# Designing a minibinder against an NlpC/P60 family protein

This site asks a binder to satisfy two kinds of chemistry at once. Much of it is loop, where aromatic, methionine and proline side chains sit among glycines and exposed backbone groups. The rest is rich in arginine, and therefore charged and flexible. A binder has to cover the greasy parts without leaving the polar ones short of partners.

The target is an NlpC/P60 family protein from Microbacteriaceae: MEVDDAVLPADARDGYETISAAEIRRAQQRAAFAAYSGPSARDFLANPPYPSFSLDQVVQVALQYQGVPYVYGGGTPAGFDCSGFTMFVYAQFGVALPHSSRAQGAGGIPISRADARPGDIVAMDRGGHVGIYLGNNTMVHAPMPGRVVEIEAIWDPNAWFVRYGA

The starting design is a 65-residue minibinder: RPARLSERERFRFFSALNADDVEEAEAILRAHGVDFDPRGFIGASQEEYDEFFDSQPPEVRELLA

Modelled complex:
């Protein structure tokens, strides 16, 4: 390889205040967020592309956003936080979710773990986190800054499930 | 220099912010020797979050990175 990155400040990773991978990533995410011009959840609620609600279709739509970066306060494909991701997916079915994990976990119809279906909202961490249930103790979610929308095992033994839409 | 939060601690910190649990967010950072008021993050828009984060001392930013 003729080009060598050895002279880049990145080998002094994470300790440098002037340059860090996290700061560069966040600046890029900020630019992408400002440039986003696609549909918002509000746009979808006015004209849902999926006029009939289906938990199975919620899962199919949710999985299309794997790889979207977590952005605190984000509610579009330029970057999602946990409740912004669920809100954006559900809005495509005409179902309004609040952009608040506490409000999402406190709303809807409570569903037992035994009756939970893929597509239901799973809430955890005392209302601090939500995702879209996939069955088999897994979810797809926007986890935290520095990560992306991804499939993950549900870690909270006190996680609970709520149903919207139907 | 301050140690980074573990992955589990980072999850708990951001979950605490989402739950408006100021005391939990403070406690997590205090366990790492940092007294920090997280209220600038609570209910913040993406732009407000970035502005508040960027204004923090390096030890806070590194701990949360």

Nothing here has been to the bench, so the structures and all changes in binding are a model's predictions.

At the outset, the binder's first helix lies across the target loops carrying Y72, D125 to G128 and P143 to P145. Binder D20 and D21, just beyond that helix, pair with target R102 and R126. A binder loop hydrogen-bonds to target Y72, and the third helix meets target R26, R30 and F33. Each mutant is made from, and compared with, the best design so far, which I call the reference.

## F11A/D21G

Binder F11, in the first helix, packs against target P143, M144 and W155, while loop residue D21 forms a salt bridge with target R126. Against the reference, the double mutant is predicted to bind worse.

A11 only grazes M144, G21 has no lasting partner, and binder L17 slips off target Y72. Both mutations remove a side chain that was in use, so this mutant cannot apportion the loss.

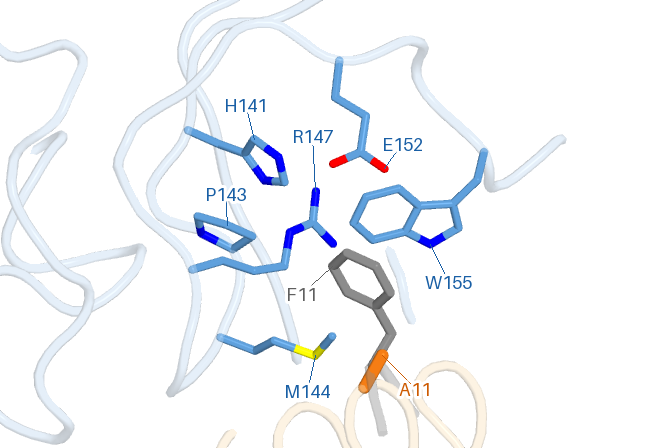
F11A, with the old side chain gray, the new one orange and target residues, including P143, M144 and W155, blue. Here and below, any dashes link polar atoms that lie close in one sampled model; the text goes by what most predictions agree on, which may be fewer bonds.

## E7I

Binder E7, early in the first helix, rests on target M144. With isoleucine there, the predicted affinity stays about level with the reference.

I7 rests on the same methionine, and binder R10 now comes near the like charge of target R25. The contact with M144 seems to be served as well by glutamate's methylenes as by a hydrocarbon side chain. E7 stays.

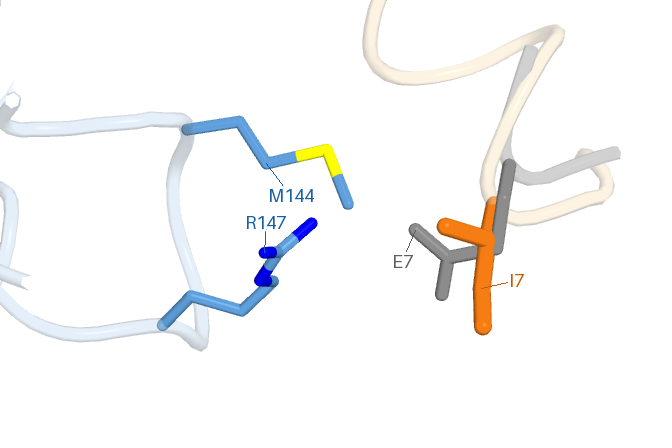
E7I beside target M144 and R147.

## S15F

Binder S15, in the first helix, hydrogen-bonds to target D125 and lies against D125 and G128. With phenylalanine in its place, the binder is expected to hold the target about as well as before.

The ring gives up the hydrogen bond but extends the packing to target H129 and W155. I read this as an even trade of a polar interaction for buried surface. The serine is kept.

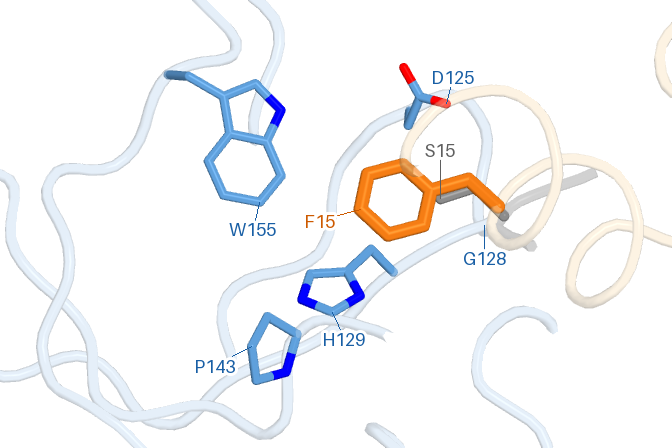
S15F with target D125, G128, H129 and W155.

## Y49F

Binder Y49, in the third helix, packs against target Y72. The calculation predicts that removing its hydroxyl leaves binding essentially unchanged.

F49 meets Y72 just as the tyrosine does, so the hydroxyl appears dispensable. With nothing gained, the reference keeps Y49.

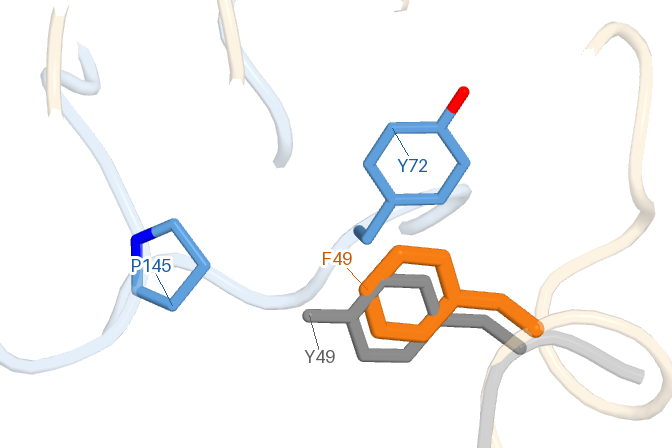
Y49F next to target Y72 and P145.

## Y49E

Here the same binder tyrosine, lying against target Y72, becomes a glutamate. Relative to the reference, the prediction is weaker binding.

E49 still touches Y72, but other contacts go: binder F41 loses its backbone hydrogen bond to Y72, binder Q46 leaves target F33, and binder D20 parts from target R102. Taken with Y49F, this suggests that the ring helps seat the binder in a way a flexible, charged side chain cannot.

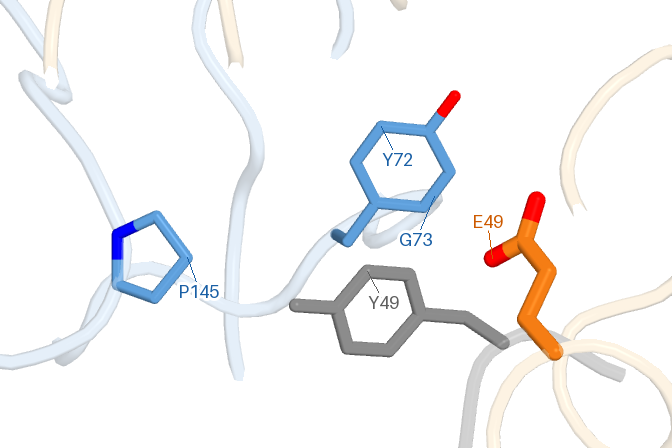
Y49E with target Y72, G73 and P145.

## N18V

Binder N18, near the end of the first helix, sits against target G128 and hydrogen-bonds to its backbone. The valine mutant's computed affinity falls far below the reference.

The model cannot place this mutant on the target with confidence, so there are no new contacts to interpret. Valine has no side-chain group to bond with that backbone, and its branch near the main chain may also fit poorly. Either could unseat the helix.

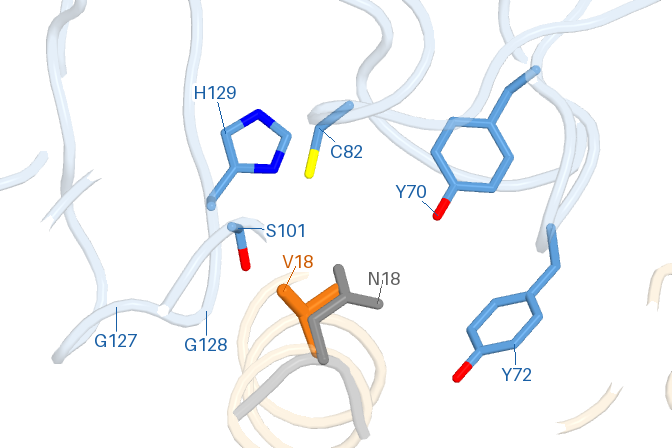
N18V, laid onto the earlier design's pose, among target residues including Y72, G127, G128 and H129.

## P2R/F11A

Binder P2, in the N-terminal loop, has no regular contact with the target, whereas F11 covers target P143, M144 and W155. With both mutated, the binder is predicted to bind less well.

R2 finds no partner, and A11 again only brushes M144. F11A is common to both double mutants so far, which makes it the natural suspect, since a methyl group is probably too short to reach across this patch. It has not been tested alone, though.

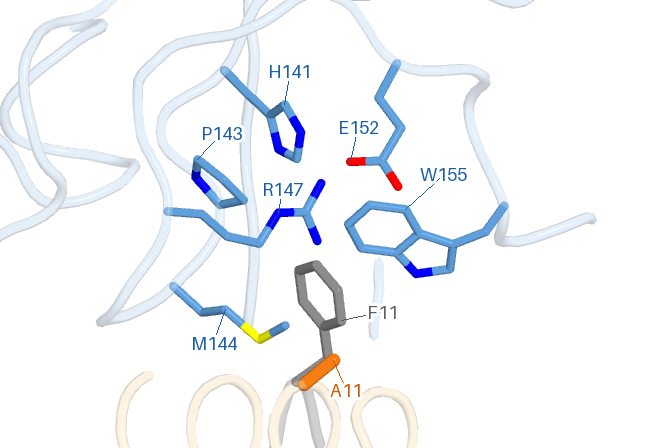
F11A facing target P143, M144 and W155.

## E62L

Binder E62 lies in the fourth helix and makes no sustained contact with the target. Modelling leucine there suggests much the same binding.

L62 does not engage the target either, and a hydrophobic side chain presumably offers little when it has nothing to cover. The reference is unchanged.

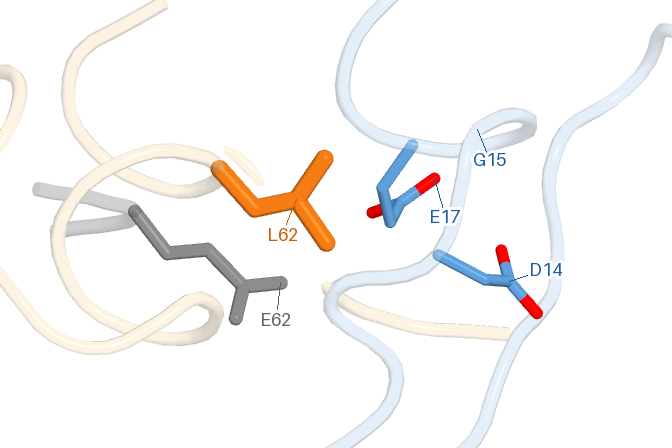
E62L with target D14, G15 and E17.

## A44I

Binder A44, in the loop before the third helix, lightly touches target Y72 and G73. Set against the reference, isoleucine is predicted to weaken binding.

I44 only skims Y72 and no longer touches G73. The extra carbons buy no packing, perhaps because this loop passes too close to the target to accommodate a branched side chain.

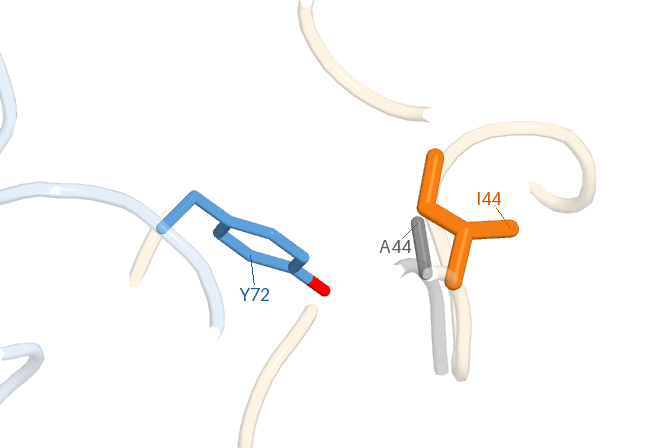
A44I near target Y72.

## A44W

The same binder alanine, at the edge of target Y72 and G73, now becomes tryptophan. The modelled affinity drops far below the reference.

W44 makes no stable target contact. Binder F41 also loses its backbone hydrogen bond to Y72, and binder D50 stops packing against target R30. The predicted penalty grows from isoleucine to tryptophan, consistent with bulk displacing the loop, so alanine stays.

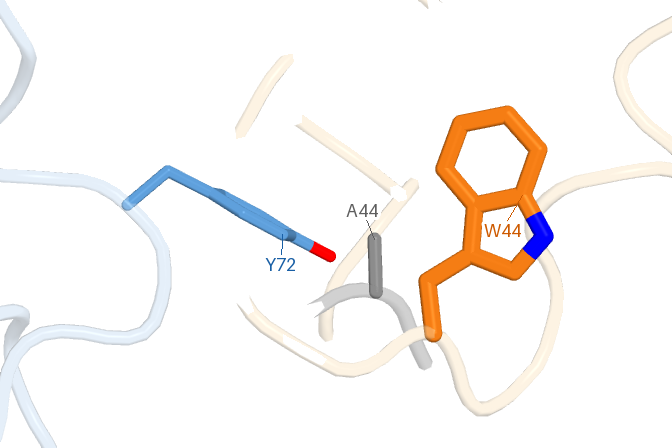
A44W near target Y72.

## F53E

Binder F53, in the third helix, lies against target R26. With glutamate at this position, the binder is expected to bind more weakly.

E53 keeps the contact and adds a salt bridge to R26, but binder D50 loses its own bridge to that arginine. Binder F11 also leaves target P143, while binder Q46 picks up target G73. The new acid seems merely to replace an existing charge partner, at the price of an aromatic face that suits arginine well.

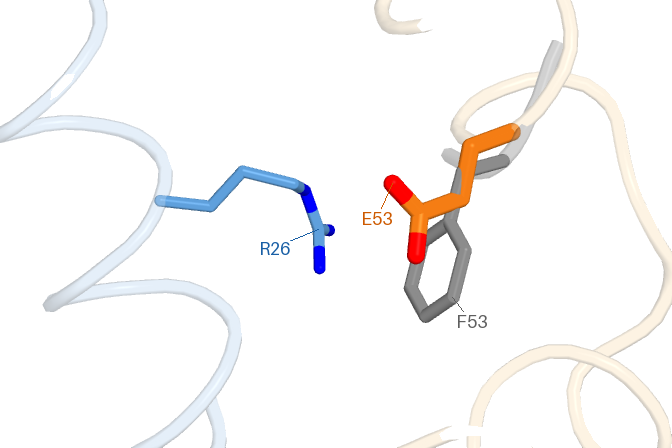
F53E beside target R26.

## E7Q/L17Y

Both positions are in the binder's first helix, where E7 touches target M144 and L17 packs against target Y72. The calculation predicts much poorer binding for the pair.

No reliable arrangement of the complex emerges. Because position 7 tolerates isoleucine, I suspect the larger tyrosine of crowding Y72, but neither mutation has been tried alone and there are no contacts to settle the question.

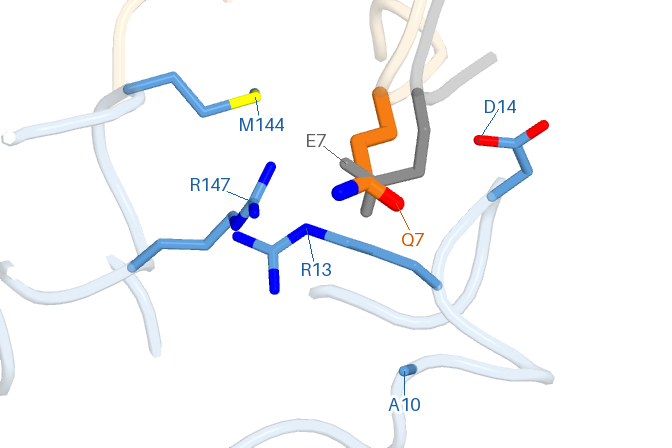
E7Q with target residues including M144 and R147.

## F52I

Binder F52 is in the third helix and has no persistent contact with the target. Compared with the reference, the isoleucine mutant is predicted to bind better.

I52 makes no such contact either, so the interface does not explain the result. A change in how the binder's own helices pack is possible, though that is conjecture. F52I is carried forward as the new reference.

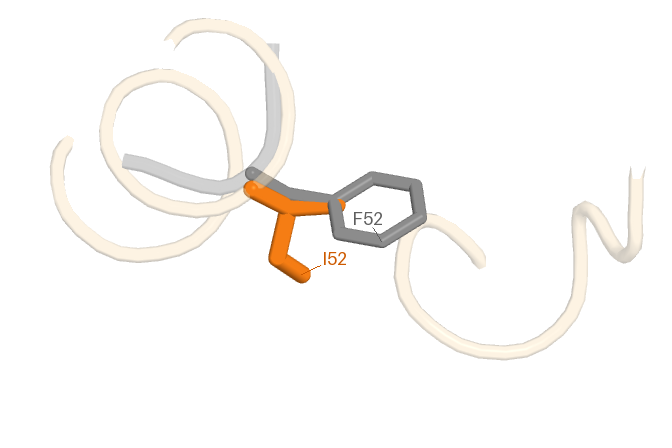
F52I, with no target residue close enough to be drawn.

## D50V

Binder D50, in the third helix, forms salt bridges with target R26 and R30. With valine, the predicted affinity sinks far below the reference.

V50 touches R30 but can pair with neither charge. The likely cost is a hydrophobic group left where the arginines need a carboxylate, so the aspartate remains.

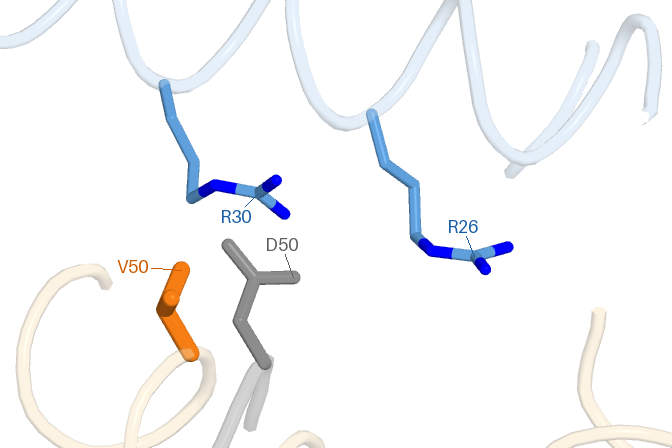
D50V with target R26 and R30.

## P2R

Binder P2, which does not normally touch the target, is now mutated by itself. With arginine there, the binder is expected to bind about as well as the reference.

R2 stays out of the interface, although binder S15 no longer packs against target D125. The mutation is not kept. Its neutrality strengthens the case against F11A in P2R/F11A, with the caveat that the reference has since acquired F52I.

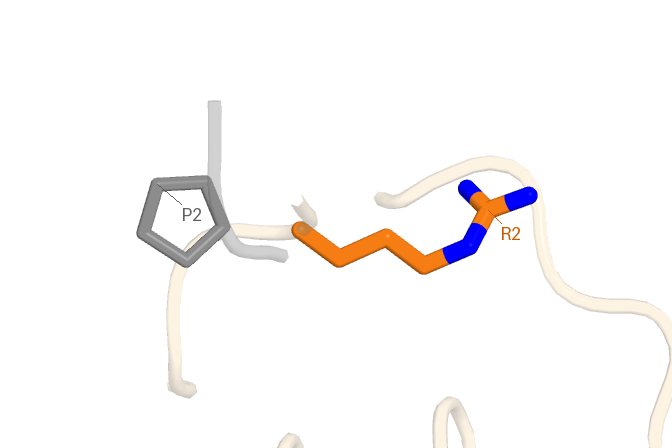
P2R, with the old binder laid onto the new pose and no target residue near enough to draw.

## F41L

Binder F41, in the loop ahead of the third helix, hydrogen-bonds to target Y72 through its backbone. Modelling leucine there suggests stronger binding.

L41 preserves that bond, and the differences appear elsewhere. Binder F53 and R61 now touch target E23, binder A65 touches target A22, and binder D54 loses its salt bridge to target R26. The smaller side chain may let the binder's C-terminal part settle differently against the target. F41L joins F52I in the reference.

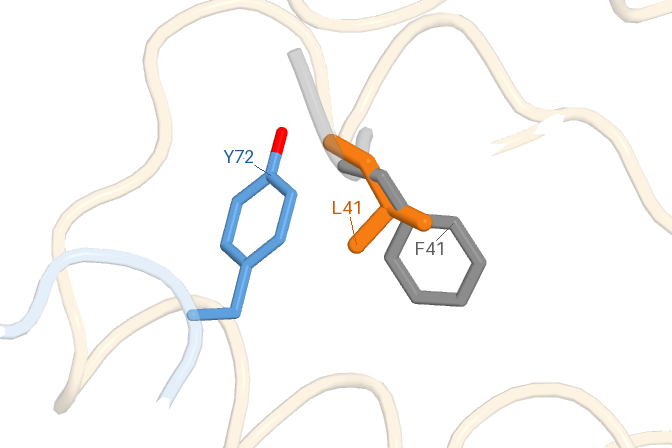
F41L beside target Y72.

## A19I

Binder A19 ends the first helix and makes a backbone hydrogen bond to target R102. Against the reference, isoleucine is predicted to be equivalent.

I19 keeps the bond and packs against target R102, R126 and G127, while binder R10 gains contact with target M144. Covering flexible, probably exposed arginines may simply be worth little. Alanine is retained.

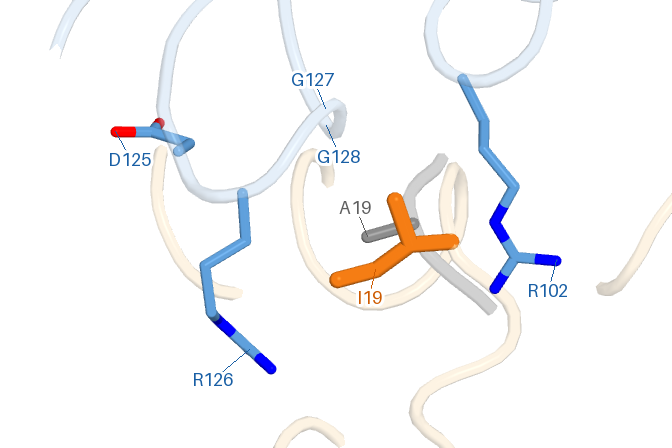
A19I among target R102, R126 and G127.

## R8M

Binder R8, in the first helix, makes only glancing contact with target W155. The methionine mutant's computed affinity roughly matches the reference.

M8 has no consistent target contact. The arginine was apparently contributing little in this design, and methionine adds nothing, so R8 stays.

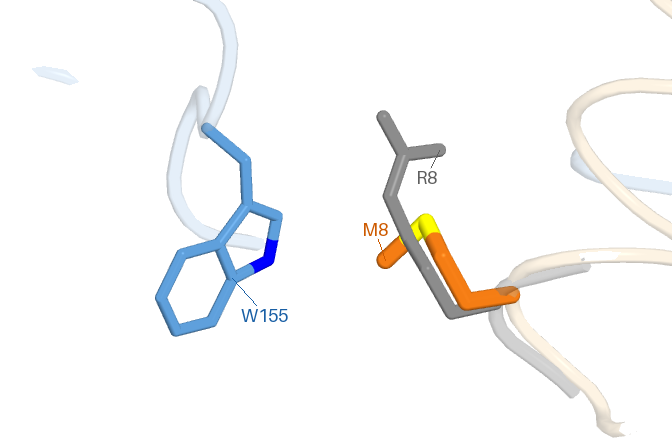
R8M near target W155.

## F11Q/Q46P

In the current reference, binder F11 packs against target H129, P143, M144 and W155, and binder Q46, in the third helix, against target F33 and G73. With both mutations in place, the binder is predicted to bind better.

Q11 still lies on M144 and W155 and now hydrogen-bonds to the backbone of P143. P46 keeps F33 and G73 and adds target V71. Binder R8 settles against W155, and binder R10 and F14 against M144. Meanwhile, binder D50 loses its bridge to target R26, and binder F53 and R61 leave target E23.

Glutamine, unlike alanine, is long enough to span the patch and can also satisfy a backbone group. Proline offers a compact nonpolar ring and is generally comfortable near the start of a helix. Either or both could be responsible, and they are carried forward together.

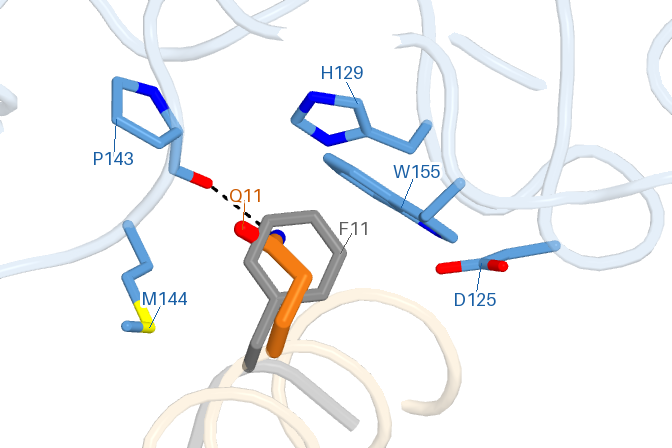
F11Q with target H129, P143, M144 and W155.

## The final design

The best design overall carries F11Q/F41L/Q46P/F52I: RPARLSERERQRFFSALNADDVEEAEAILRAHGVDFDPRGLIGASPEEYDEIFDSQPPEVRELLA

It is predicted to bind far better than the starting design, and its interface is modelled with confidence. Binder D50 and D54 now both pair with target R30, binder E7 forms a salt bridge with target R147, and binder A65 makes a backbone-to-backbone hydrogen bond with target G146. The initial salt bridges from binder D20 and D21 are no longer seen.

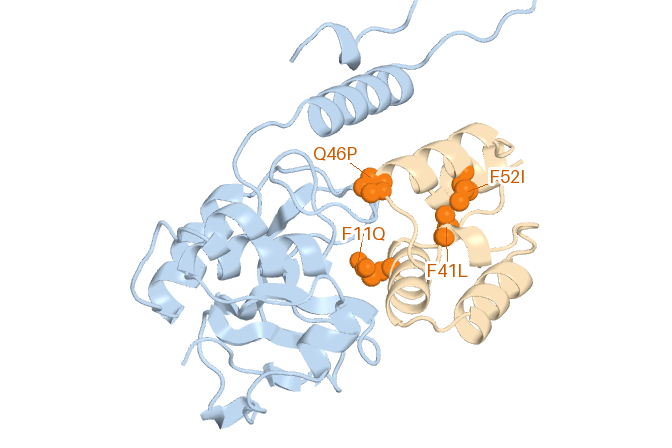
The whole final complex, with the target pale blue, the binder pale orange and side chains that differ from the start as orange spheres.

## What this target wants from a binder

Along the binder's first helix, the predictions favor polar side chains that reach the target's loop backbone. N18 bonds to target G128 and does not tolerate valine. Position 11 appears to need enough length to cover target M144 and W155, which either phenylalanine or glutamine provides. The best design pairs Q11 with P46, whose ring sits against target F33, V71 and G73.

Around target Y72, the predictions favor an aromatic ring at binder position 49, a small residue at 44, and leucine over phenylalanine at 41, with its backbone hydrogen bond intact. Binder F14 and L17 complete this packing, though neither has been varied alone. At target R26 and R30, the modelled preference is an acid at binder position 50 and phenylalanine at 53. Isoleucine is favored at 52, for reasons the contacts do not reveal.

The changes to avoid, on these predictions, are bulk at binder position 44, glutamate in place of the rings at 49 and 53, valine at 18 or 50, the E7Q/L17Y pair and probably alanine at 11. The hydrophobic substitutions tried at 7, 8, 15, 19 and 62 bring no predicted gain, even where they cover more of the target.